# Side-chain requirements for a minibinder against an FHA domain

The target is an FHA (forkhead-associated) domain-containing protein from a Verrucomicrobiota bacterium, and the sequence used here may represent only one of its domains.

Target sequence: MAAMSSPGGGQNTGSVDFGSKSDLRPSAPKNARLELVVEGKAFICRDGTIIGLESDLAPEVFKQVPGLEVRHALLGIEQGDWFILTPRNVARPLRLDGVTLPRGERRPLDKVRHHVEFDALRLGLRLSPR

The binder is a 64-residue miniprotein.

Starting design: YSPAFGQLLRWLREFFRAVRRRRPGLSREEYRRLIFEFMEMFGIDIEEFSEEELEALVEEMAGQ

Structure prediction before any mutation:
């Protein structure tokens, strides 16, 4: 049962941590506006936005997070597509949509909404047409 | 300069906007150190840039 070793119709190894069968979120538009949602407030991101203790966005929230590093992740654009980049030396990477981000790698933000977690910290990433 | 230079320049501008707000009065040497630290942290290969490009990054950030 190679393709369906975990029955339940459409289960994927990368997307089934929550019992979800598939990812039904719409794809992010090219050249999207990216917003970081922190405690219900949305902040517009720029190419190079930092998540961490040195964040320019919502600094009062990030400064209170135990174990958050000064530069924990970077939000960037490449060829019209947003990504999140995890530093090579971060001790505990963020989780994106339930998956721990690999150090030193860019992961695409290819859906209209993503969820970021670090201990009790919860962030939204929202992608919309400009 | 290369397309990689342009992206790094944009990233450094965003980075130093926050840094300067919190730590005003950085010296040129401190800008250089922070730029190289940023590159190492985010896996940006210093060898892809000429000395001229690296000095231009320092000059651009320190002149802001």
């Amino acid at each position: 049962m190679a393709a369906m070793s975990s029955p339940g119709g459409g289960q994927n190894t990368g997307s089934v941590d929550f019992g979800s069968k598939s990812d039904l979120r719409p794809s992010a538009p090219k050249n999207a506006r990216l917003e970081l949602v922190v405690e219900g407030k949305a902040f517009i991101c720029r190419d190079g936005t930092i998540i961490g203790l040195e964040s320019d966005l919502a600094p009062e929230v990030f400064k209170q997070v135990p174990g958050l590093e000064v530069r924990h992740a970077l939000l960037g654009i490449e060829q019209g597509d947003w990504f999140i980049l995890t530093p090579r030396n971060v001790a505990r990477p963020l989780r994106l949509d339930g998956v721990t981000l690999p150090r030193g790698e860019r992961r695409p933000l290819d859906k209209v909404r993503h969820h970021v977690e670090f201990d009790a910290l919860r962030l939204g990433l929202r992608l919309s047409p400009r | 300069y290369s397309p990689a230079f342009g992206q790094l320049l944009r990233w450094l501008r965003e980075f130093f906007r926050a840094v300067r707000r919190r730590r005003p009065g950085l010296s040129r040497e401190e800008y250089r150190r922070l730029i190289f630290e940023f590159m190492e942290m985010f896996g940006i290969d210093i060898e892809e840039f000429s000395e001229e490009e690296l000095e231009a990054l320092v000059e651009e950030m320190a002149g802001q």

The site combines strands and loops of the target. Its strands supply a nonpolar surface that includes I50, L74, F83 and L85, while its loops carry the acidic D47, E54 and D56 and the basic R46, R71 and R88. The starting binder meets this surface with its first and second helices.

All structures are computed, and the effect of each substitution is inferred from the modelled interface rather than measured. Each step alters the binder and is compared with the baseline, the best design up to that point.

## Step 1: M41E

With M41E in place, the binder is predicted to outperform the starting design. In the second helix, M41 lies against target R71 and P87 and forms a backbone hydrogen bond with R88. Glutamate keeps that bond and exchanges the packing for a salt bridge with R71, so the gain probably comes from placing a negative charge beside the arginine. Elsewhere, binder R22 gains a salt bridge with target E54 and loses its hydrogen bond to the L53 backbone. M41E enters the baseline.

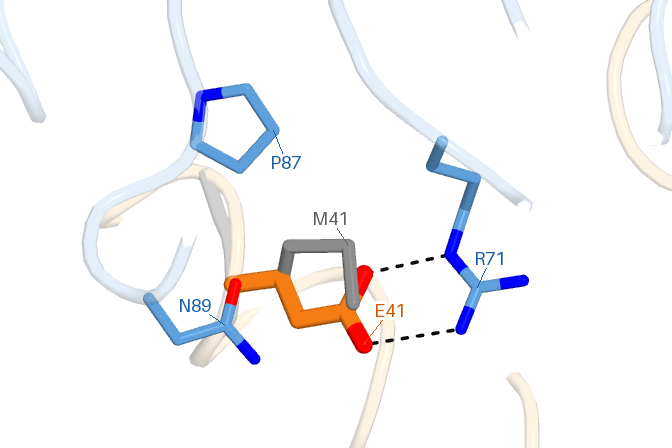
M41E beside target R71, P87 and N89, with the old side chain in gray, the new one in orange and target residues in blue. These views use one predicted model apiece and draw its polar contacts as dashes; the text goes by what most predictions agree on, which may be fewer bonds.

## Step 2: F42R

As for F42R, the binder ends up with much weaker predicted binding. F42, in the second helix, rests against target L74, L85, P87 and R71. The variant cannot be placed reliably on the target, so its contacts are unknown. Arginine would bring a charge into a largely nonpolar patch, next to another positive charge, which plausibly explains the loss. The baseline keeps F42.

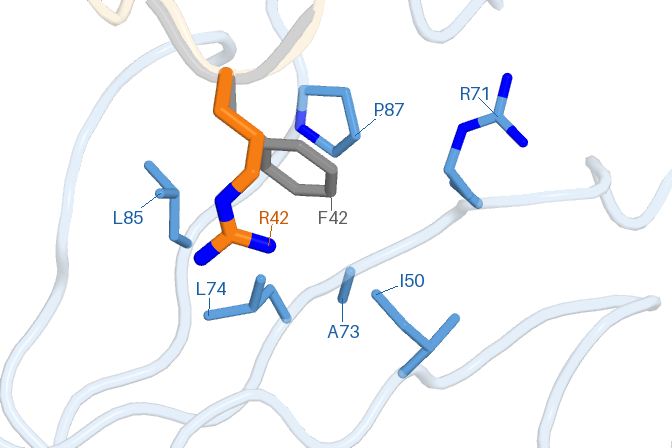
F42R, overlaid on the earlier design's pose, with target I50, R71, L74, L85 and P87.

## Step 3: W11F and V19Y

Two first-helix substitutions, W11F and V19Y, sharply weaken predicted binding. Binder W11 hydrogen-bonds to target D47 and spreads across G48, L74, F83 and L85, whereas V19 only grazes E54. No dependable binding arrangement emerges for the variant. Phenylalanine lacks the reach and hydrogen-bond donor of tryptophan, and tyrosine is much bulkier than valine, so either could be responsible. Neither is retained.

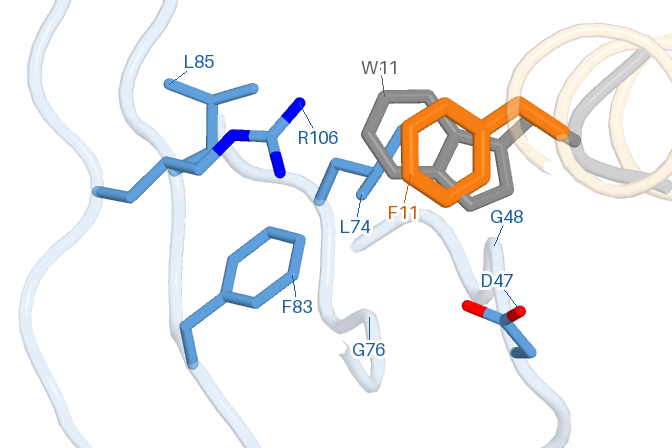
W11F with target D47, G48, L74, F83 and L85.

## Step 4: E41W

If E41W is made, the binder is expected to bind far worse. The substitution removes the second-helix carboxylate that pairs with target R71, and the position of the binder becomes uncertain. Since the uncharged methionine of the starting design is accommodated here, the bulk of the rigid indole ring probably adds to the cost of losing the charge. E41 stays.

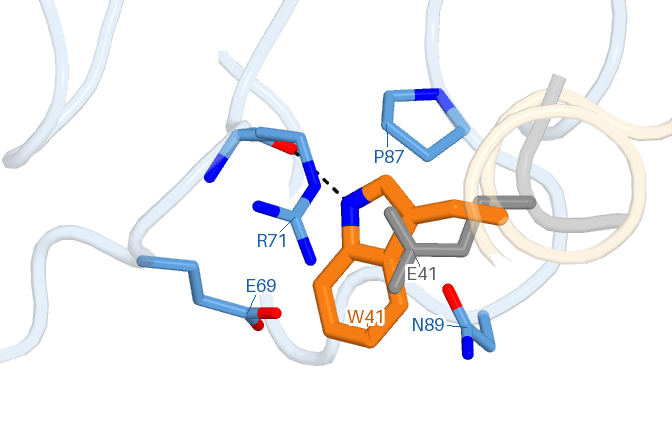
E41W with target E69, R71, P87 and N89.

## Step 5: R22Y and F42K

With R22Y and F42K in place, the binder falls far below the baseline in predicted binding. The first substitution removes a salt bridge between the first helix and target E54. The second puts a positive charge where phenylalanine covers target L74, L85 and P87. The modelled complex is too uncertain to show new contacts. The result resembles that of F42R, although R22Y may contribute, and both substitutions are discarded.

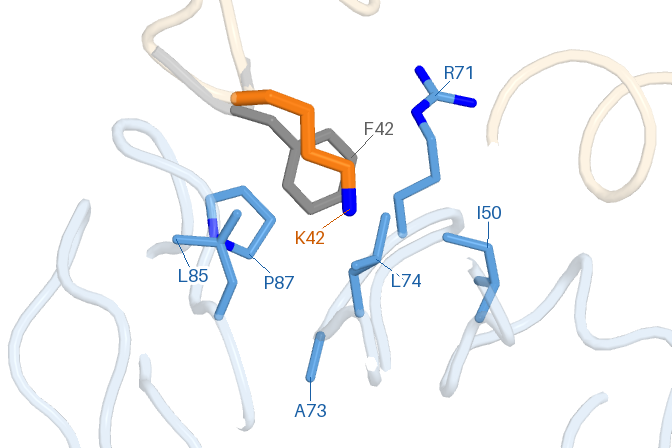
F42K, overlaid on the earlier design's pose, with target I50, R71, L74, L85 and P87.

## Step 6: A18V and E40D

As for A18V with E40D, the binder ends up with much stronger predicted binding. In the first helix, A18 hardly reaches target E54 and D56, while the larger valine settles against D56. In the second, E40 only brushes target R88, while aspartate forms a salt bridge and a backbone hydrogen bond with it. Binder Q7 also gains a hydrogen bond to target R106.

Valine may fill a small gap, and the shorter acid may hold its charge at a better distance from R88. Their contributions cannot be separated, and both enter the baseline.

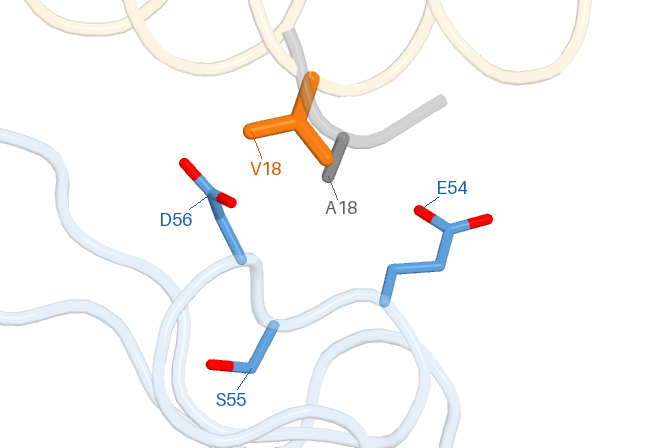
A18V with target E54, S55 and D56.

## Step 7: W11L and E14A

A pair of smaller side chains in the first helix, introduced by W11L and E14A, greatly weakens predicted binding. Leucine offers less surface than tryptophan to the patch around target F83 and cannot donate a side-chain hydrogen bond. Alanine cannot reproduce the salt bridge from binder E14 to target R46. The variant has no credible placement on the target, and either loss could account for this. The baseline is unchanged.

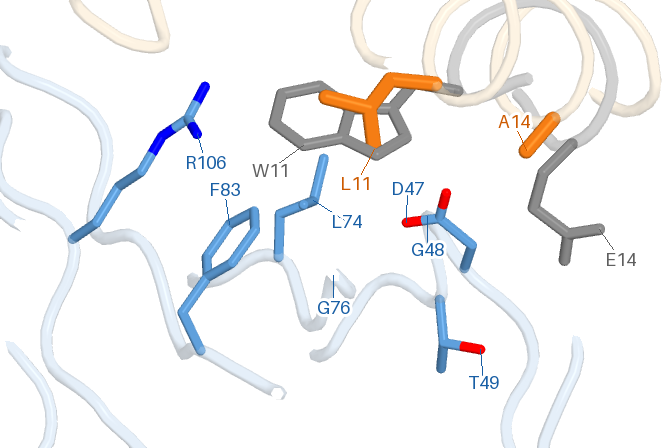
W11L and E14A with target D47, G48, L74, F83 and R106.

## Step 8: F15P and E47S

If F15P and E47S are made, the binder is predicted to bind better. F15, in the first helix, leans on target R71, whereas proline sits against G48 and I50. Binder position 47 lies in a loop and makes no persistent target contact with either side chain.

The neighbouring contacts also shift. Binder W11 now hydrogen-bonds to the backbone of target I77 in place of D47 and lies against R106, and binder R22 regains the L53 backbone. Binder Q7 loses its bond to target R106, and binder R10 its salt bridge to D47. Proline usually strains a helix, but a compact residue here may let this one seat differently. A contribution from E47S cannot be excluded, and both are carried forward.

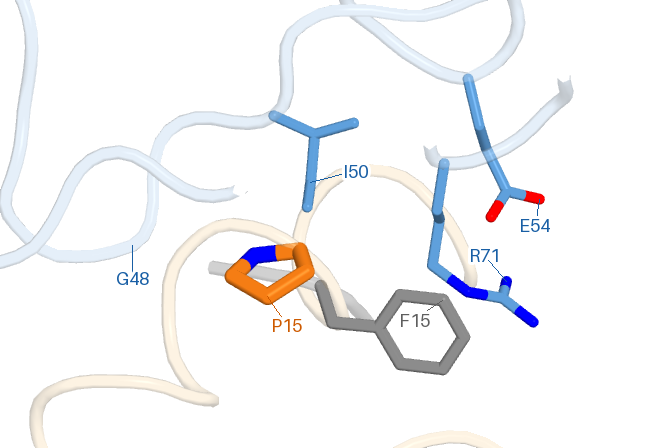
F15P with target G48, I50, E54 and R71.

## Step 9: V19L

With V19L in place, the binder is predicted to underperform the baseline by a wide margin. V19 has only a marginal contact with target E54, and leucine has no lasting one. The larger changes occur nearby: binder R22 loses its hold on target L53 and E54, and binder R23 loses its salt bridge with E54. Binder E14 also comes close to the like-charged target D56. Despite a new contact between binder F38 and target L74, the shape of leucine seems to disturb how the end of the first helix is presented. V19 is kept.

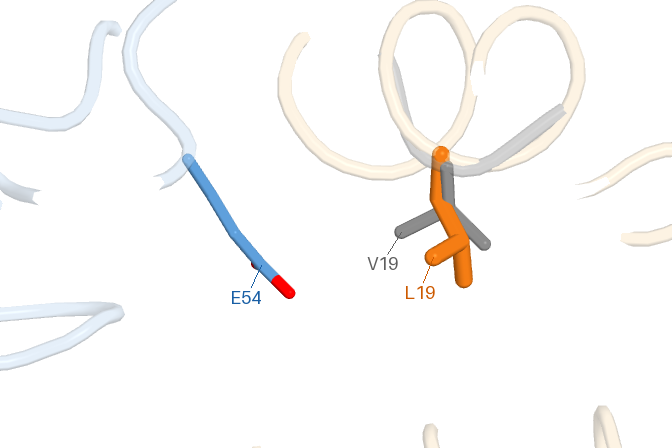
V19L with target E54.

## Step 10: R21I and F42N

As for R21I with F42N, the binder ends up far weaker in predicted binding. Isoleucine cannot form the salt bridge that R21 makes from the first helix to target D56. Asparagine is a small, polar replacement for the ring that covers target A73, L74, L85 and P87. No trustworthy complex is obtained. The result fits a need for nonpolar bulk at position 42 without isolating it, and neither substitution is adopted.

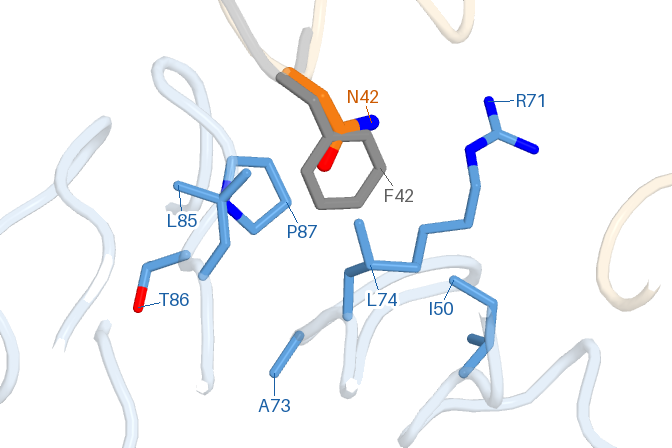
F42N, overlaid on the earlier design's pose, with target R71, A73, L74, L85 and P87.

## Step 11: F38G and E41Q

Two second-helix substitutions, F38G and E41Q, markedly weaken predicted binding. Glycine gives up the contacts of F38 with target I50 and R71 and tends to destabilize helices. Glutamine keeps the backbone hydrogen bond to target R88 and touches N89, but cannot form the salt bridge with R71. Binder F42 also loses contact with R71. The pair thus appears to loosen the binder's grip around this arginine, and the baseline stands.

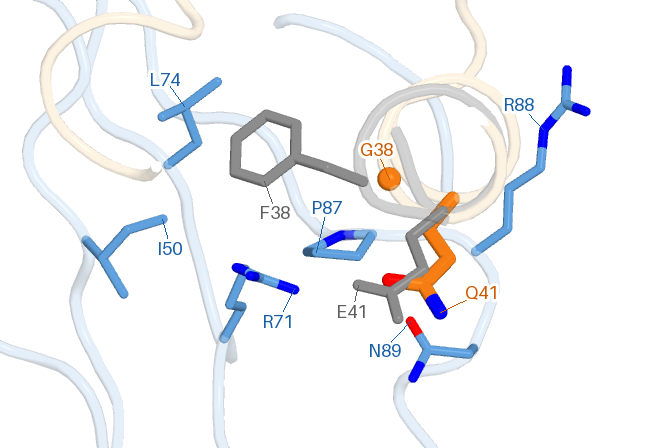
F38G and E41Q with target I50, R71, R88 and N89.

## Step 12: F38L

If F38L is made, the binder is expected to bind much worse. Leucine still meets target R71 but no longer reaches I50. The first helix is affected too, as binder Q7, V18 and R22 lose contacts with target I77, D56 and L53, respectively. New contacts from binder W11 to target E78 and from binder E41 to N89 do not compensate. Nonpolar character alone is apparently insufficient, and the size or flatness of the ring may help seat both helices. F38 remains.

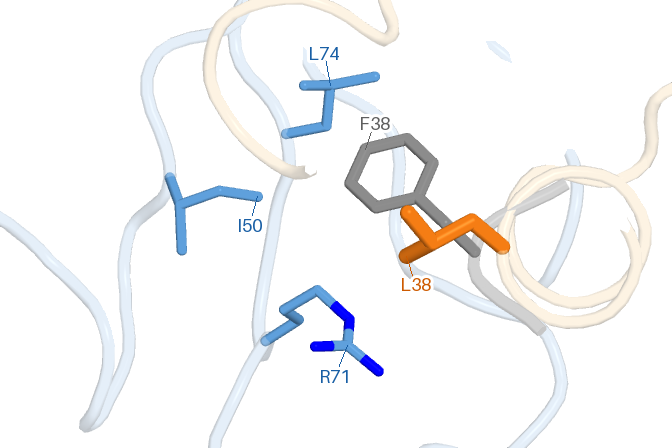
F38L with target I50, R71 and L74.

## Step 13: V18M and R22H

With V18M and R22H in place, the binder trails the baseline considerably in predicted binding. Both positions face the target's acidic loop. V18 fits against E54 and D56, while R22 hydrogen-bonds to the backbone of L53 and S55 and pairs with D56. The variant's placement is unresolved. Methionine may crowd the loop, and histidine, shorter and mostly neutral, is unlikely to reproduce the bonds of arginine. Both are set aside.

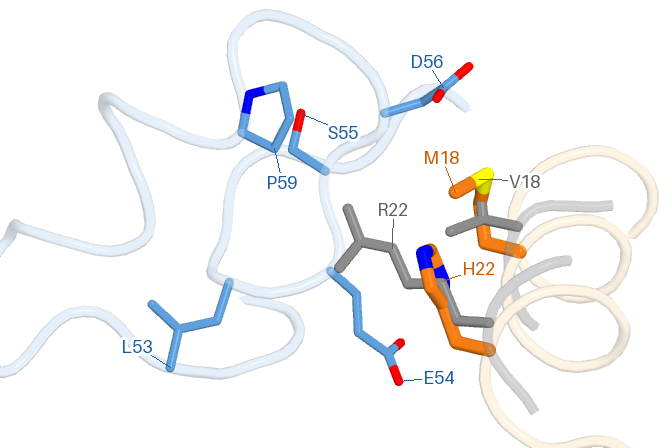
V18M and R22H with target L53, E54, S55 and D56.

## Step 14: E14A and D40L

As for E14A with D40L, the binder ends up with far poorer predicted binding. Each helix loses an acid that pairs with a target arginine: A14 only skims R46, and L40 only skims R88. Binder R10 and W11 return to target D47, but W11 loses its bond to I77, binder P15 leaves G48, and binder R21 loses its salt bridge with D56. The lost charge pairs are a likely cause, though their shares are unknown. The baseline retains both acids.

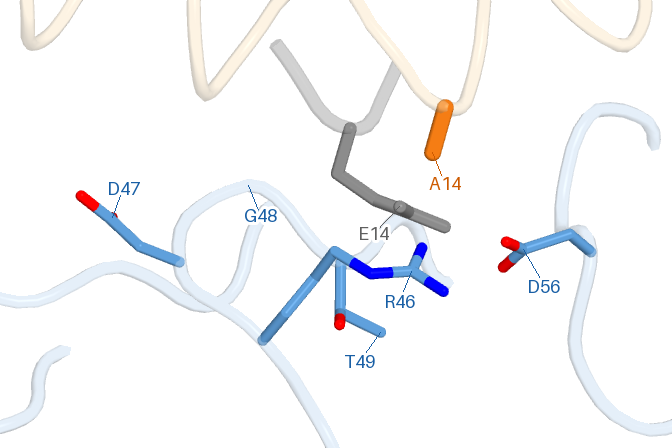
E14A with target R46, D47, G48 and D56.

## Step 15: R10M

A first-helix substitution, R10M, leaves predicted binding about as it is. In this baseline R10 makes only glancing contact with target D47, and methionine does the same. Binder W11 gains a contact with target E78 without evident benefit. The charge at position 10 therefore appears dispensable in this arrangement, but the substitution offers no advantage and is not carried forward.

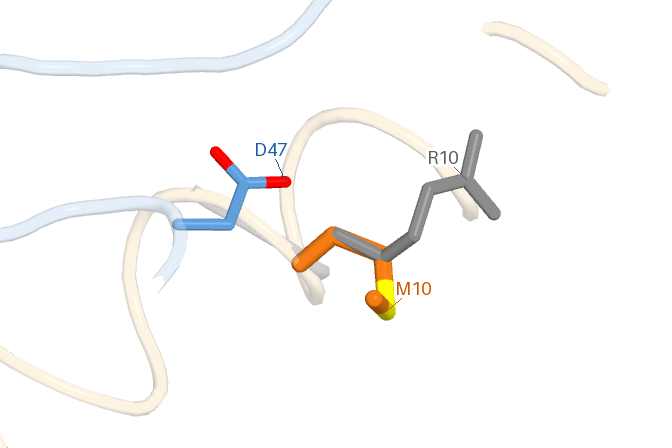
R10M with target D47.

## Step 16: E14P and D40N

If E14P and D40N are made, the binder is predicted to bind far worse. Proline loses the contacts of E14 with target R46 and G48 and places a second consecutive proline in the first helix. Asparagine is close to aspartate in size but uncharged, and it scarcely contacts target R88. As in step 14, contacts with target D47 return while binder P15 and R21 lose G48 and D56. This again suggests that at least one of the two acids matters, although helix distortion may contribute. Neither substitution is kept.

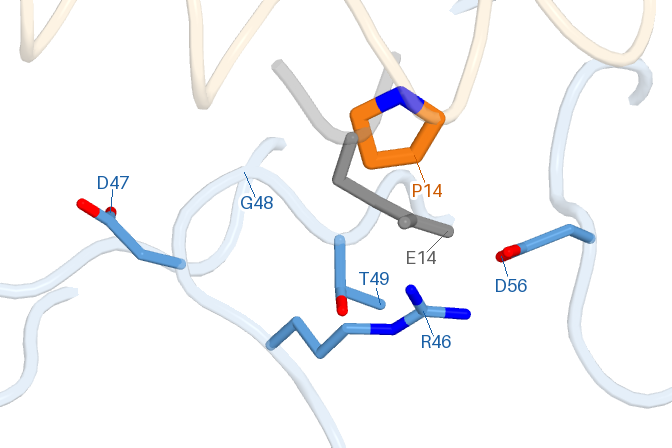
E14P with target R46, D47, G48 and D56.

## Step 17: P15A

With P15A in place, the binder roughly matches the baseline in predicted binding. Alanine keeps the contact with target I50 but not that with G48. Binder W11 moves from target I77 and R106 back to D47, and binder R10 again pairs with D47. Proline itself is thus not required, and the two arrangements of W11 appear comparable. Any benefit of F15P in step 8 may have come from removing the large ring. The baseline keeps P15.

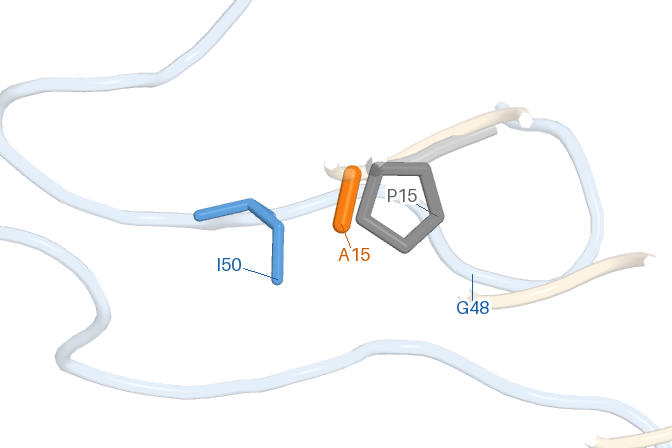
P15A with target G48 and I50.

## Step 18: V19I

As for V19I, the binder ends up with about the same predicted binding as before. Like valine, isoleucine makes only slight contact with target E54. Both branch at the β-carbon, unlike leucine and tyrosine, so branching close to the backbone may be what suits this first-helix position. The contacts alone do not establish this. V19 is retained.

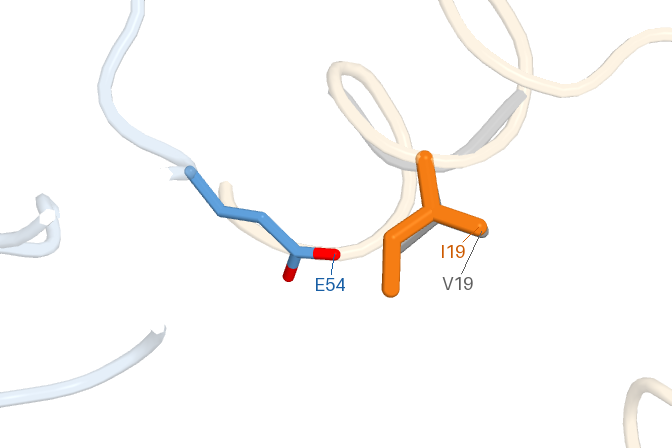
V19I with target E54.

## The resulting design and what the target favors

The best design is the baseline established in step 8, which carries F15P, A18V, E40D, M41E and E47S. Its modelled interface is confident, and its predicted binding is far better than that of the starting design.

Final design: YSPAFGQLLRWLREPFRVVRRRRPGLSREEYRRLIFEFMDEFGIDISEFSEEELEALVEEMAGQ

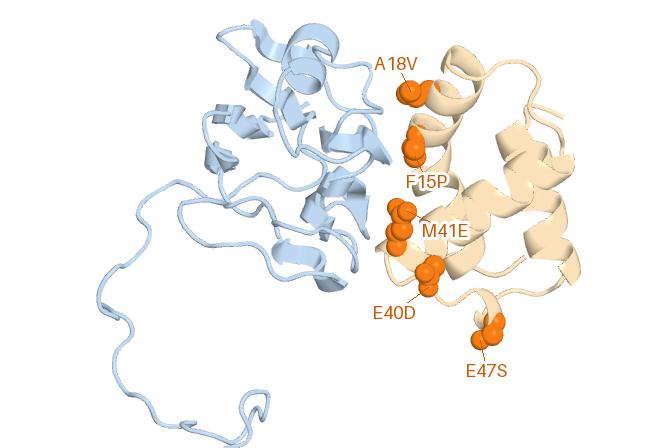
The final complex, with the target in pale blue, the binder in pale orange and side chains that differ from the start as orange spheres.

The predictions favor an aromatic centre. Binder F42 covers the patch around target L74, L85 and P87, and binder F38 spans I50 and R71. Arginine at 42 and leucine at 38 are each very costly alone. Binder W11, against target F83 and R106, is also worth preserving, although it is only replaced alongside other substitutions.

Around this centre, the predictions favor complementary charge. Binder E41, D40 and E14 pair with target R71, R88 and R46, respectively, while binder R21, R22 and R23 engage the acidic loop containing E54 and D56. Only the advantage of E41 is isolated by single substitutions; support for the others comes from combined changes or modelled contacts.

Along the first helix, the favored side chains are compact: proline or alanine at 15, valine at 18, and valine or isoleucine at 19. Position 10 tolerates methionine. The predictions argue against charged or polar residues at 42, smaller residues at 38 or 11, tryptophan at 41, leucine at 19, and removing the acids at 14 and 40 together.